# Tuning an antibody Fv against a bacterial cold shock domain

The target, a bacterial cold shock domain-containing protein: MSDRLNGIVKWFSNAKGYGFIQPDEGDDVFVHHADIEMDGYRTLTEGEAVTFELVDNGTKGPRAQAVRRA

The starting Fv: VH: EVQLVESGPALVKPTQTLTLTCSFSGFSLDFDAANVSWIRQPPGKALEWLALIVIGEGKSYITYSSSLKTRLTISKDTSKSQVVLTMTNMDPVDTATYYCARTEADVEDTYFYLALWGRGTLVTVSS VL: QPVLTQPPSASGTPGQRVTISCSGSSSIIRFLHVSWYQQVPGTAPKLLIYGNNNRASGVPDRFSGSKSATSASLAISGLQSEDEADYYCAASDVTLKEVAVFGGGTKLTVL

Modelled complex:
Amino acid sequence: MSDRLNGIVKWFSNAKGYGFIQPDEGDDVFVHHADIEMDGYRTLTEGEAVTFELVDNGTKGPRAQAVRRA
Amino acid sequence: EVQLVESGPALVKPTQTLTLTCSFSGFSLDFDAANVSWIRQPPGKALEWLALIVIGEGKSYITYSSSLKTRLTISKDTSKSQVVLTMTNMDPVDTATYYCARTEADVEDTYFYLALWGRGTLVTVSS
Amino acid sequence: QPVLTQPPSASGTPGQRVTISCSGSSSIIRFLHVSWYQQVPGTAPKLLIYGNNNRASGVPDRFSGSKSATSASLAISGLQSEDEADYYCAASDVTLKEVAVFGGGTKLTVL
């Protein structure tokens, strides 16, 4: 189980279905639109504060999951 | 069909800054959605990825080869349908053919691949 | 920085099957997706295989790709003289800072 981290959305594209979060510390972290937790259309806006779990499950590289607006 | 064409100087002196342009030849309605990489290949040597620009929502996300990132700048010029690479402090070891490539992403499996390559442009770094 | 290792050369006779390997550390290549590129001397690379085992448009089905936890392979069946070229593997994942890491290349000779 990963601790929750804080970050700022660095870039997100609705058309591409993914983006990157800049954590408070460390390198940018990838986010897939399906891992955004919200009602309706799953999207993020550049500059938006979020919380997330950093997950590495052994079949794909590390990524943000359970991403929520702060 | 979209084709990529690299342009820039064939000869650069040591310490100078190299500027290369990747132009889309032919019509492309999706330039603003396109991902573009730069790759180089020294004569008789292996390919080396240099930089990626991801273009979407009128904004770009950029990443560079970790070993060269202090020397590289990639940008787009939307009005000209061009991507520009700048590499500072050129040295004879930087002699290579430089390619741009349209880079595709498979979002579901989360990887990139270099789907369409330009023909390349040879840059020689010599006194 | 991951390192991908390919044999520097491979050879076969027309009609035979040849394989070219691409190996790396087990923890890195397991996360990554492999693509394969053909480079005929004097020309730009051309995509053959992406996502470990998907053929690019226009690539004959005698080209195939596979991957295990520690290595990937390109197989060419029914080898033809025009298959003589350099072949590069590359590994990628959108979560890596390095968008593509290339192997050293394999020169395939058709005897």
């Amino acid at each position: 189980m990963s601790d929750r981290l804080n970050g700022i959305v660095k870039w997100f594209s609705n058309a591409k279905g993914y983006g990157f979060i800049q954590p408070d510390e460390g390198d940018d972290v990838f986010v897939h639109h399906a891992d955004i937790e919200m009602d309706g259309y799953r999207t993020l806006t550049e500059g938006e504060a979020v919380t997330f779990e950093l997950v590495d499950n052994g079949t794909k590289g590390p990524r943000a999951q359970a991403v929520r607006r702060a | 069909e979209v084709q990529l064409v690299e342009s820039g100087p064939a000869l650069v002196k040591p310490t100078q800054t190299l500027t290369l342009t990747c132009s889309f030849s032919g019509f492309s309605l999706d330039f603003d959605a396109a991902n573009v990489s730069w790759i180089r290949q020294p004569p008789g040597k292996a390919l080396e990825w240099l930089a990626l620009i991801v273009i979407g929502e009128g904004k770009s996300y950029i990443t560079y080869s970790s070993s060269l990132k202090t020397r590289l700048t990639i940008s787009k010029d939307t009005s000209k349908s061009q991507v520009v690479l700048t590499m500072t402090n050129m040295d004879p070891v930087d002699t290579a053919t430089y390619y741009c490539a349209r880079t595709e992403a498979d979002v579901e499996d989360t990887y990139f691949y270099l789907a369409l390559w330009g023909r390349g442009t040879l840059v020689t770094v010599s006194s | 920085q991951p390192v991908l290792t390919q044999p520097p050369s491979a050879s076969g006779t027309p009609g035979q099957r040849v394989t070219i390997s691409c190996s790396g550390s087990s923890s890195i290549i397991r996360f990554l997706h492999v693509s394969w590129y053909q480079q005929v001397p004097g020309t730009a690379p051309k995509l053959l295989i992406y996502g470990n085992n998907n053929r690019a448009s226009g690539v004959p089905d005698r080209f195939s790709g596979s991957k295990s936890a520690t290595s990937a392979s390109l197989a060419i069946s029914g080898l033809q003289s025009e298959d003589e070229a350099d072949y590069y593997c590359a590994a990628s994942d959108v979560t890596l800072k390095e968008v593509a890491v290339f192997g050293g290349g394999t020169k395939l000779t058709v005897l």

The site centres on target strands bearing the aromatics Trp11, Tyr18, Phe20 and Phe30. Surrounding loops supply Lys16, Asp27, Asp28, Glu46 and the stretch from Asp56 to Pro62. All structures and binding effects here are computed, not measured.

Binder residues are always labelled heavy or light and numbered sequentially along each chain; unlabelled residues are the target's. Each design is built on the best so far, called the template.

## The aromatic face and its rim

What heavy Ala105→Gly / light Asp93→Glu does, basically, is reduce predicted binding. In the template, heavy Ala105 grazes Tyr18, and light Asp93 grazes Lys60 and Gly61. The new design cannot be placed reliably on the target. Glycine may loosen CDR-H3, but such faint contacts don't explain the loss.

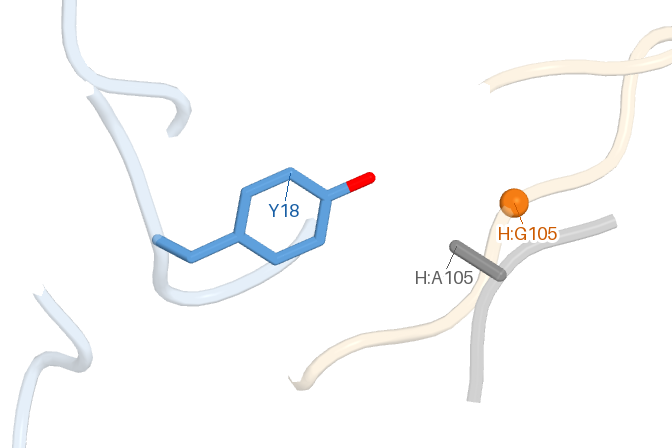
Heavy Ala105→Gly beside Tyr18, with the old side chain gray, the new one orange and target residues blue. The close-ups each come from a single predicted structure, whose polar contacts are dashed; a bond that most other predictions lack is treated as absent in the text.

The expected effect of heavy Ile55→Leu / heavy Tyr61→Lys on affinity is detrimental. In CDR-H2, heavy Ile55 makes a backbone hydrogen bond to Lys16, while heavy Tyr61 rests against Lys10, Trp11 and Phe20 and hydrogen-bonds to Asp28. No dependable binding geometry emerges afterwards. Plausibly, lysine is a poor substitute for a ring lying among aromatics and beside another lysine.

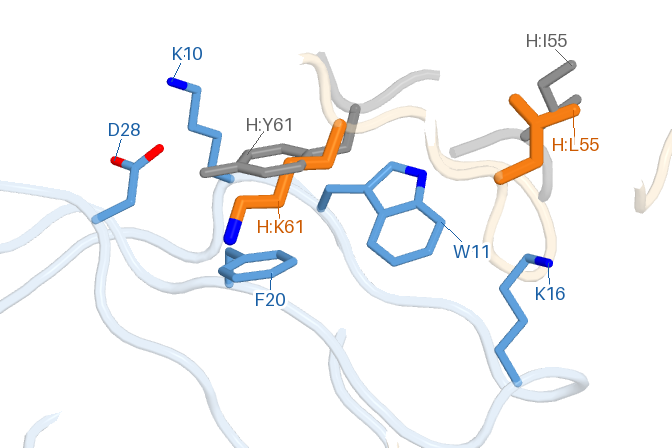
Heavy Tyr61→Lys / heavy Ile55→Leu, overlaid on the template's pose, with Lys10, Trp11, Lys16, Phe20 and Asp28.

With heavy Ile55→Leu / heavy Val107→Thr / light Phe31→Arg, the template is predicted to be outperformed, so this design takes over. Light Phe31 lies along Gly58 to Gly61, whereas arginine forms a salt bridge with Asp56, probably a better match for that polar loop. Heavy Thr107 keeps valine's Tyr18 contact, trades His32 for Phe30 and adds a backbone hydrogen bond to Arg63. Heavy Leu55 only brushes Lys16, without the earlier hydrogen bond. The credit can't be divided among the three.

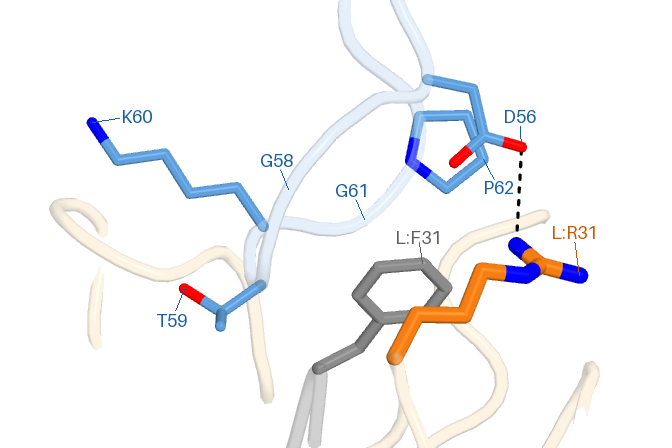
Light Phe31→Arg with Asp56 and Gly58 through Pro62.

Heavy Ser60→Asp / heavy Thr107→Ser / heavy Phe112→Tyr basically lowers predicted binding and leaves the binder's placement uncertain. Heavy Ser60 and heavy Phe112 only skim Trp11 and Tyr18, respectively, but heavy Thr107 sits against Tyr18 and Phe30. Losing its methyl group could weaken that packing.

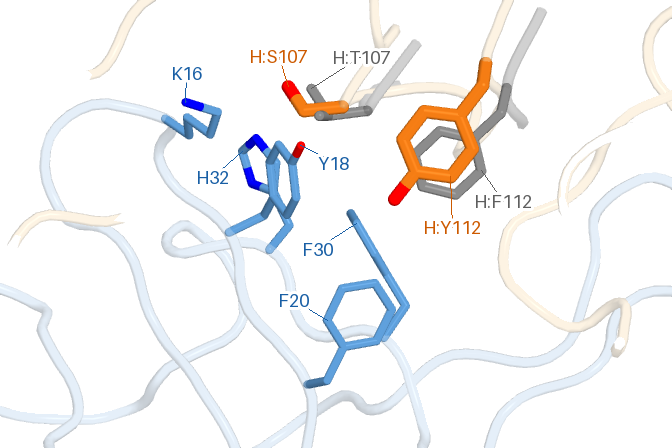
Heavy Thr107→Ser / heavy Phe112→Tyr near Tyr18, Phe20, Phe30 and His32.

The modelled effect of heavy Tyr61→Asn / light Thr95→Gly is strongly detrimental, with no trustworthy complex to inspect. Asparagine is probably too small to span Lys10, Trp11, Phe20 and Asp28 as tyrosine does. Light Thr95 hardly reaches Pro62, though glycine there might make CDR-L3 floppier.

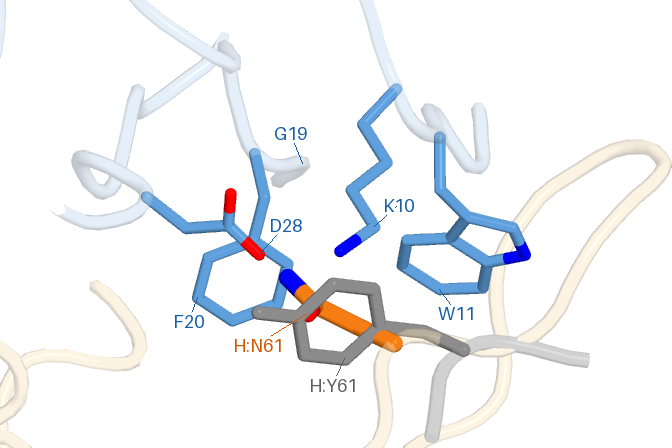
Heavy Tyr61→Asn, overlaid on the template's pose, with Lys10, Trp11, Phe20 and Asp28.

## Around Trp11, Phe20 and Phe30

Put in heavy Ala33→Leu / heavy Val54→Ile and the template is expected to be beaten, so both carry forward. Heavy Val54 contacts Trp11 and Lys16; isoleucine, one carbon larger, also reaches Tyr18 and Phe20, apparently filling spare hydrophobic space. Heavy Leu33 keeps alanine's backbone hydrogen bond to Lys16. The visible change is at heavy 54, although neither replacement is tested alone.

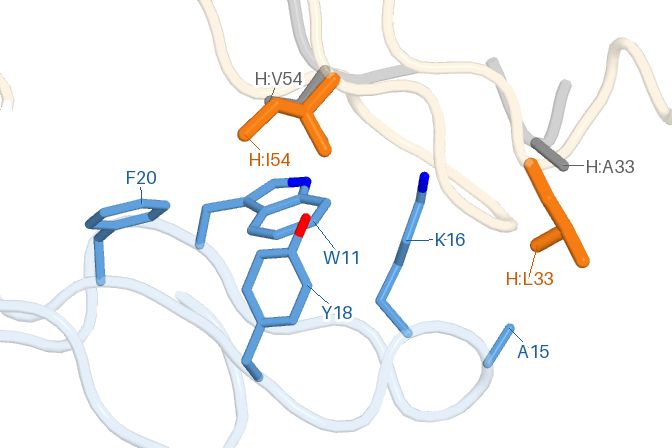
Heavy Val54→Ile / heavy Ala33→Leu with Trp11, Ala15, Lys16, Tyr18 and Phe20.

What heavy Lys59→Ser / heavy Ala105→Ile does is boost predicted binding, giving a new template. Where alanine just grazes Tyr18, heavy Ile105 settles against both Tyr18 and Phe30, a natural setting for a branched hydrocarbon. Heavy Ser59 exchanges lysine's salt bridge and packing with Glu46 for a hydrogen bond, and retains the backbone hydrogen bond to Trp11. Elsewhere, heavy Glu57 gains a hydrogen bond to the Ala15 backbone, and heavy Glu108 loses its backbone bond to Lys60.

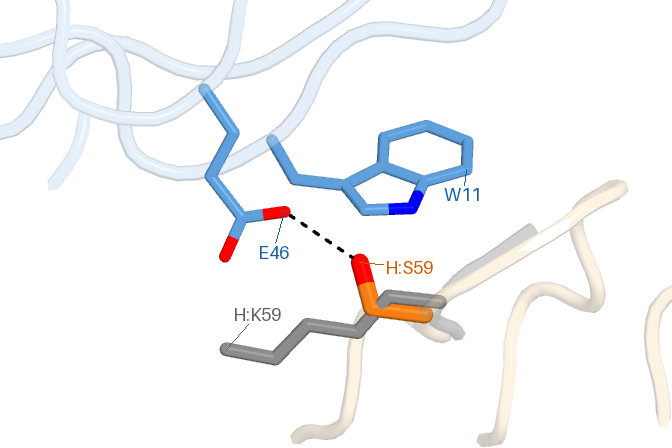
Heavy Lys59→Ser with Trp11 and Glu46.

For heavy Ser60→Lys / light Arg30→Ala / light Val94→Leu, the computed effect on affinity is severely detrimental. Light Leu94 presses on Phe20 and Phe30, where valine merely skims Phe20. Light Ala30 gives up a faint Gly58 contact, and heavy 60 stays marginal at Trp11. Meanwhile heavy Ile54 loses Phe20, and heavy Ser59 loses its Glu46 bond and swaps its backbone bond to Trp11 for a different hydrogen bond. The light chain, which also picks up Thr59 and Gly61, may be gaining contact at CDR-H2's expense.

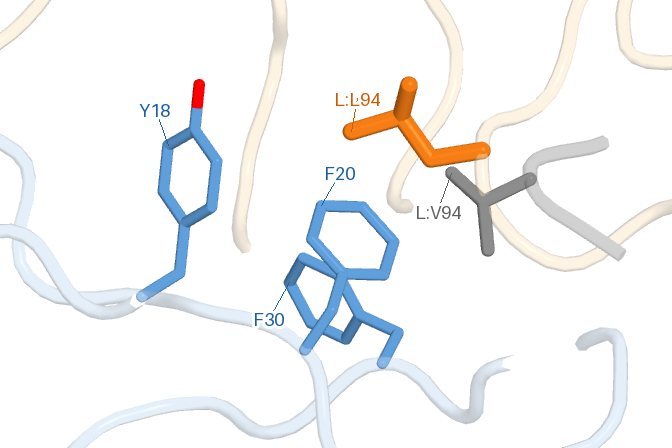
Light Val94→Leu with Tyr18, Phe20 and Phe30.

If heavy Ser60→Asp / heavy Thr110→Val / light Val99→Ala goes ahead, the template is predicted to be surpassed, and all three are kept. Heavy Val110 covers Phe30 as threonine does, but with a methyl in place of the hydroxyl, which may suit the ring better. Heavy Asp60 still only brushes Trp11, and light 99 has no lasting contact either way. Light Thr95 gains Asp27, while heavy Leu55 drops a backbone bond to Lys16 present in the preceding template. These small shifts don't clearly explain the gain.

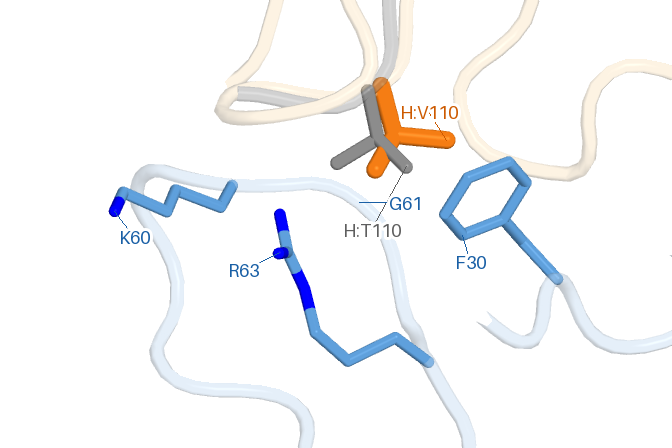
Heavy Thr110→Val with Phe30, Lys60, Gly61 and Arg63.

Heavy Ile54→Trp / heavy Ser59→Phe / heavy Val110→Tyr cuts predicted binding sharply, and no credible docking results. The template's residues already fit closely: heavy Ile54 among Trp11, Lys16, Tyr18 and Phe20, and heavy Val110 on Phe30. Large rings probably overcrowd this face, and phenylalanine cannot reproduce serine's hydrogen bond to Glu46.

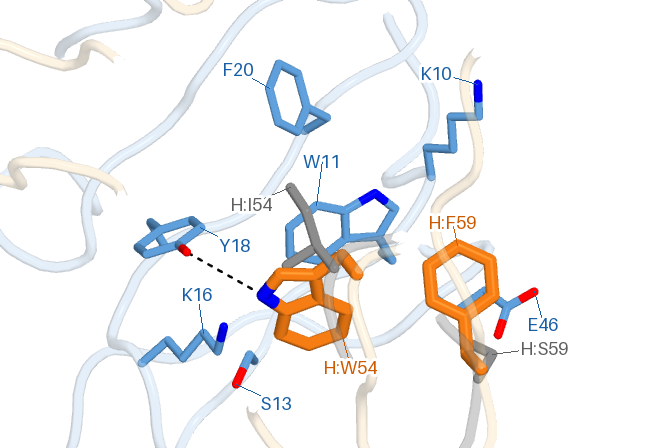
Heavy Ile54→Trp / heavy Ser59→Phe with Trp11, Lys16, Tyr18, Phe20 and Glu46.

## The CDR-L3 edge

From heavy Leu55→Ile / light Val94→Ile, no real effect on affinity is expected, so the template stays. Heavy Ile55 makes a backbone hydrogen bond to Lys16, and light Ile94 leans on Pro62. Both old residues make only glancing contacts, yet firming them up brings no evident net benefit.

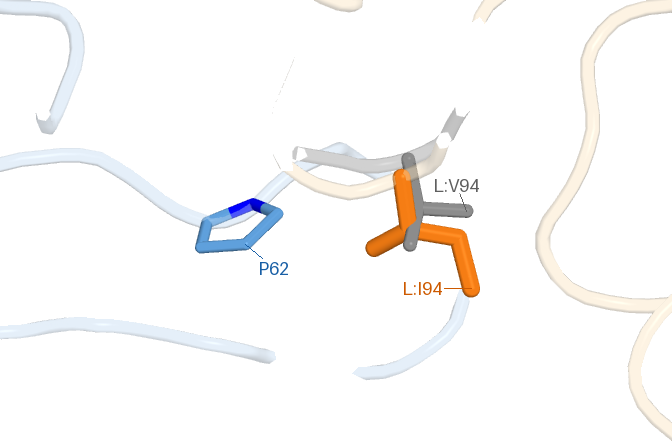
Light Val94→Ile beside Pro62.

Against light Asn54→Lys / light Val94→Leu / light Leu96→Ala, the template remains the better predicted binder. Light Leu94 takes up the Phe20 contact that light Ala96 gives away, and light 54 stays off the target. However, heavy Ile105 loses Phe30, light Thr95 loses Asp27, and the salt bridge from light Lys97 to Asp27 breaks, although light Arg30 gains Gly58. Again, leucine at light 94 accompanies disruption elsewhere.

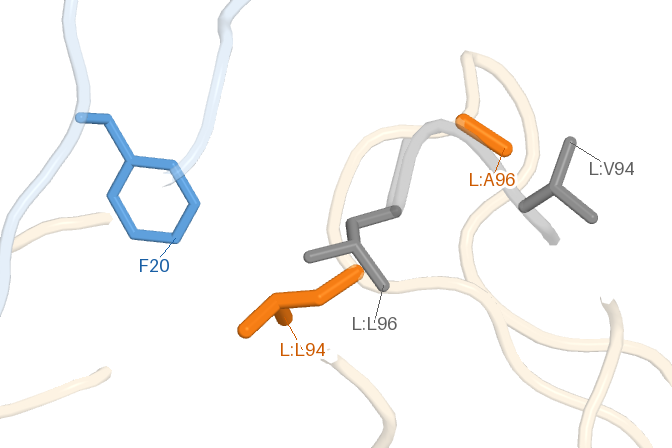
Light Val94→Leu / light Leu96→Ala at Phe20, with the template overlaid on the new pose.

## Asp28, Asp56 and the Ser13 turn

What heavy Tyr61→Asn / light Arg31→Asn does, basically, is weaken modelled binding. Heavy Asn61 holds only Trp11, losing Lys10, Phe20 and Asp28. Light Asn31, short and neutral, forfeits the Asp56 salt bridge and most of the Gly58 contact. New heavy-chain contacts with Tyr18, Lys16 and Gly61 apparently don't compensate.

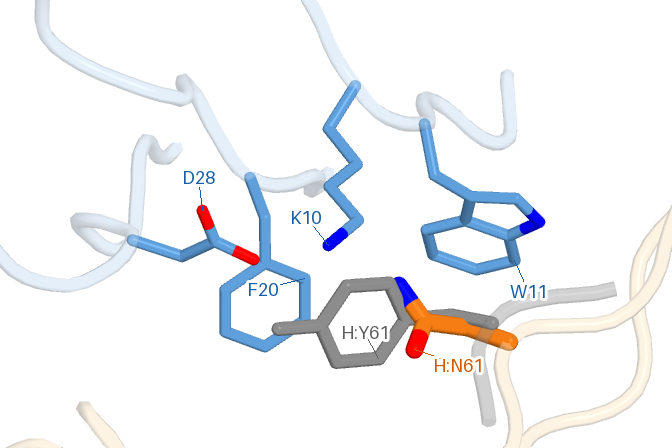
Heavy Tyr61→Asn with Lys10, Trp11, Phe20 and Asp28.

The predicted effect of heavy Glu57→Asp / light Arg31→Gly is detrimental. Heavy Asp57 still hydrogen-bonds to Ser13 and the Asn14 backbone but, presumably because it is shorter, loses the Ala15 backbone bond and the packing against Ser13. Light Gly31 only skims Gly58, Lys60 and Gly61, with nothing to offer Asp56. Either loss could be responsible.

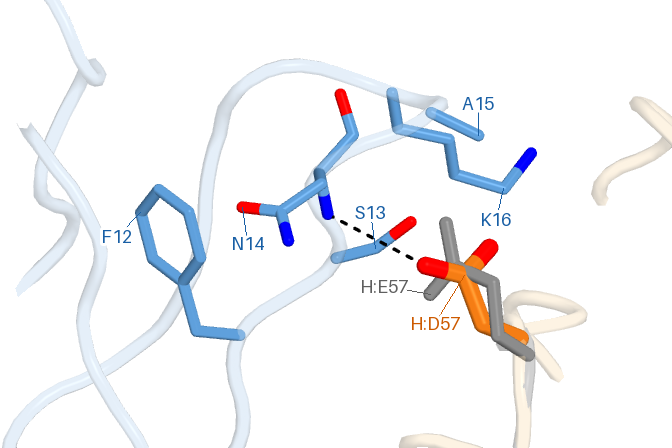
Heavy Glu57→Asp alongside Phe12 through Lys16.

If heavy Leu55→Ala / heavy Tyr61→Met goes ahead, the template is still expected to bind better. Heavy Ala55 makes the backbone bond to Lys16, which leucine only brushes. Heavy Met61 preserves contact with Lys10, Trp11 and Phe20 but loses Asp28 altogether. This suggests that hydrophobic bulk cannot fully replace tyrosine's ring and hydroxyl, though the alanine may contribute too.

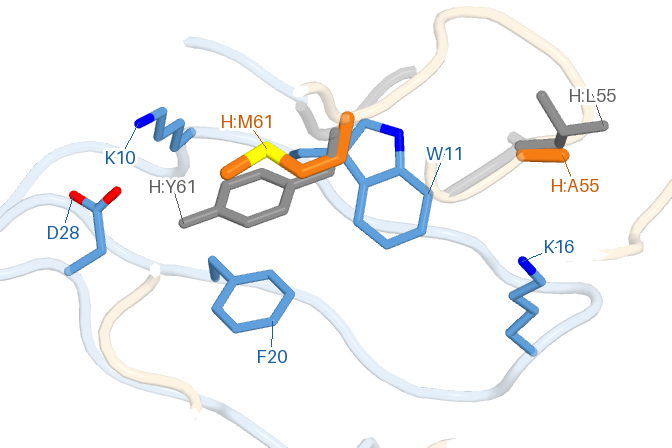
Heavy Tyr61→Met / heavy Leu55→Ala with Lys10, Trp11, Lys16, Phe20 and Asp28.

## The whole interface

The best design overall: VH: EVQLVESGPALVKPTQTLTLTCSFSGFSLDFDLANVSWIRQPPGKALEWLALIILGEGSDYITYSSSLKTRLTISKDTSKSQVVLTMTNMDPVDTATYYCARTEIDTEDVYFYLALWGRGTLVTVSS VL: QPVLTQPPSASGTPGQRVTISCSGSSSIIRRLHVSWYQQVPGTAPKLLIYGNNNRASGVPDRFSGSKSATSASLAISGLQSEDEADYYCAASDVTLKEAAVFGGGTKLTVL

It carries heavy Ala33→Leu / Val54→Ile / Ile55→Leu / Lys59→Ser / Ser60→Asp / Ala105→Ile / Val107→Thr / Thr110→Val and light Phe31→Arg / Val99→Ala. Its interface is modelled with confidence, and it is predicted to bind far better than the starting Fv.

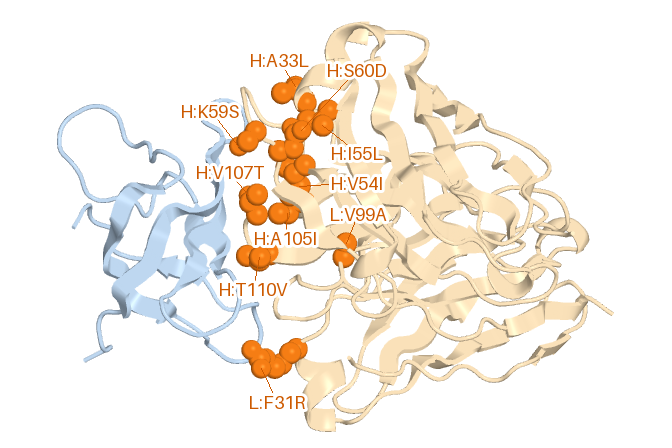
The final complex, with the target pale blue, the binder pale orange and side chains that differ from the start as orange spheres.

Because the replacements come in groups, preferences at single positions are inferences. The predictions favor modest branched side chains on the aromatic face: isoleucine at heavy 54 and 105, threonine at heavy 107 and valine at heavy 110, with light Leu96 on Phe20. They favor tyrosine at heavy 61, which combines aromatic packing with a hydrogen bond to Asp28.

Around the rim, they favor polar partners with suitable reach: heavy Glu57 for Ser13 to Ala15, heavy Ser59 for Glu46 and light Arg31 for Asp56. Heavy Asn35 on Lys16, heavy Asp109 on Lys60 and light Lys97 on Asp27 also take part, though none is varied. The predictions argue against crowding heavy 54, 59 and 110 with large rings, putting leucine at light 94, replacing heavy Tyr61, and shortening heavy Glu57 or light Arg31.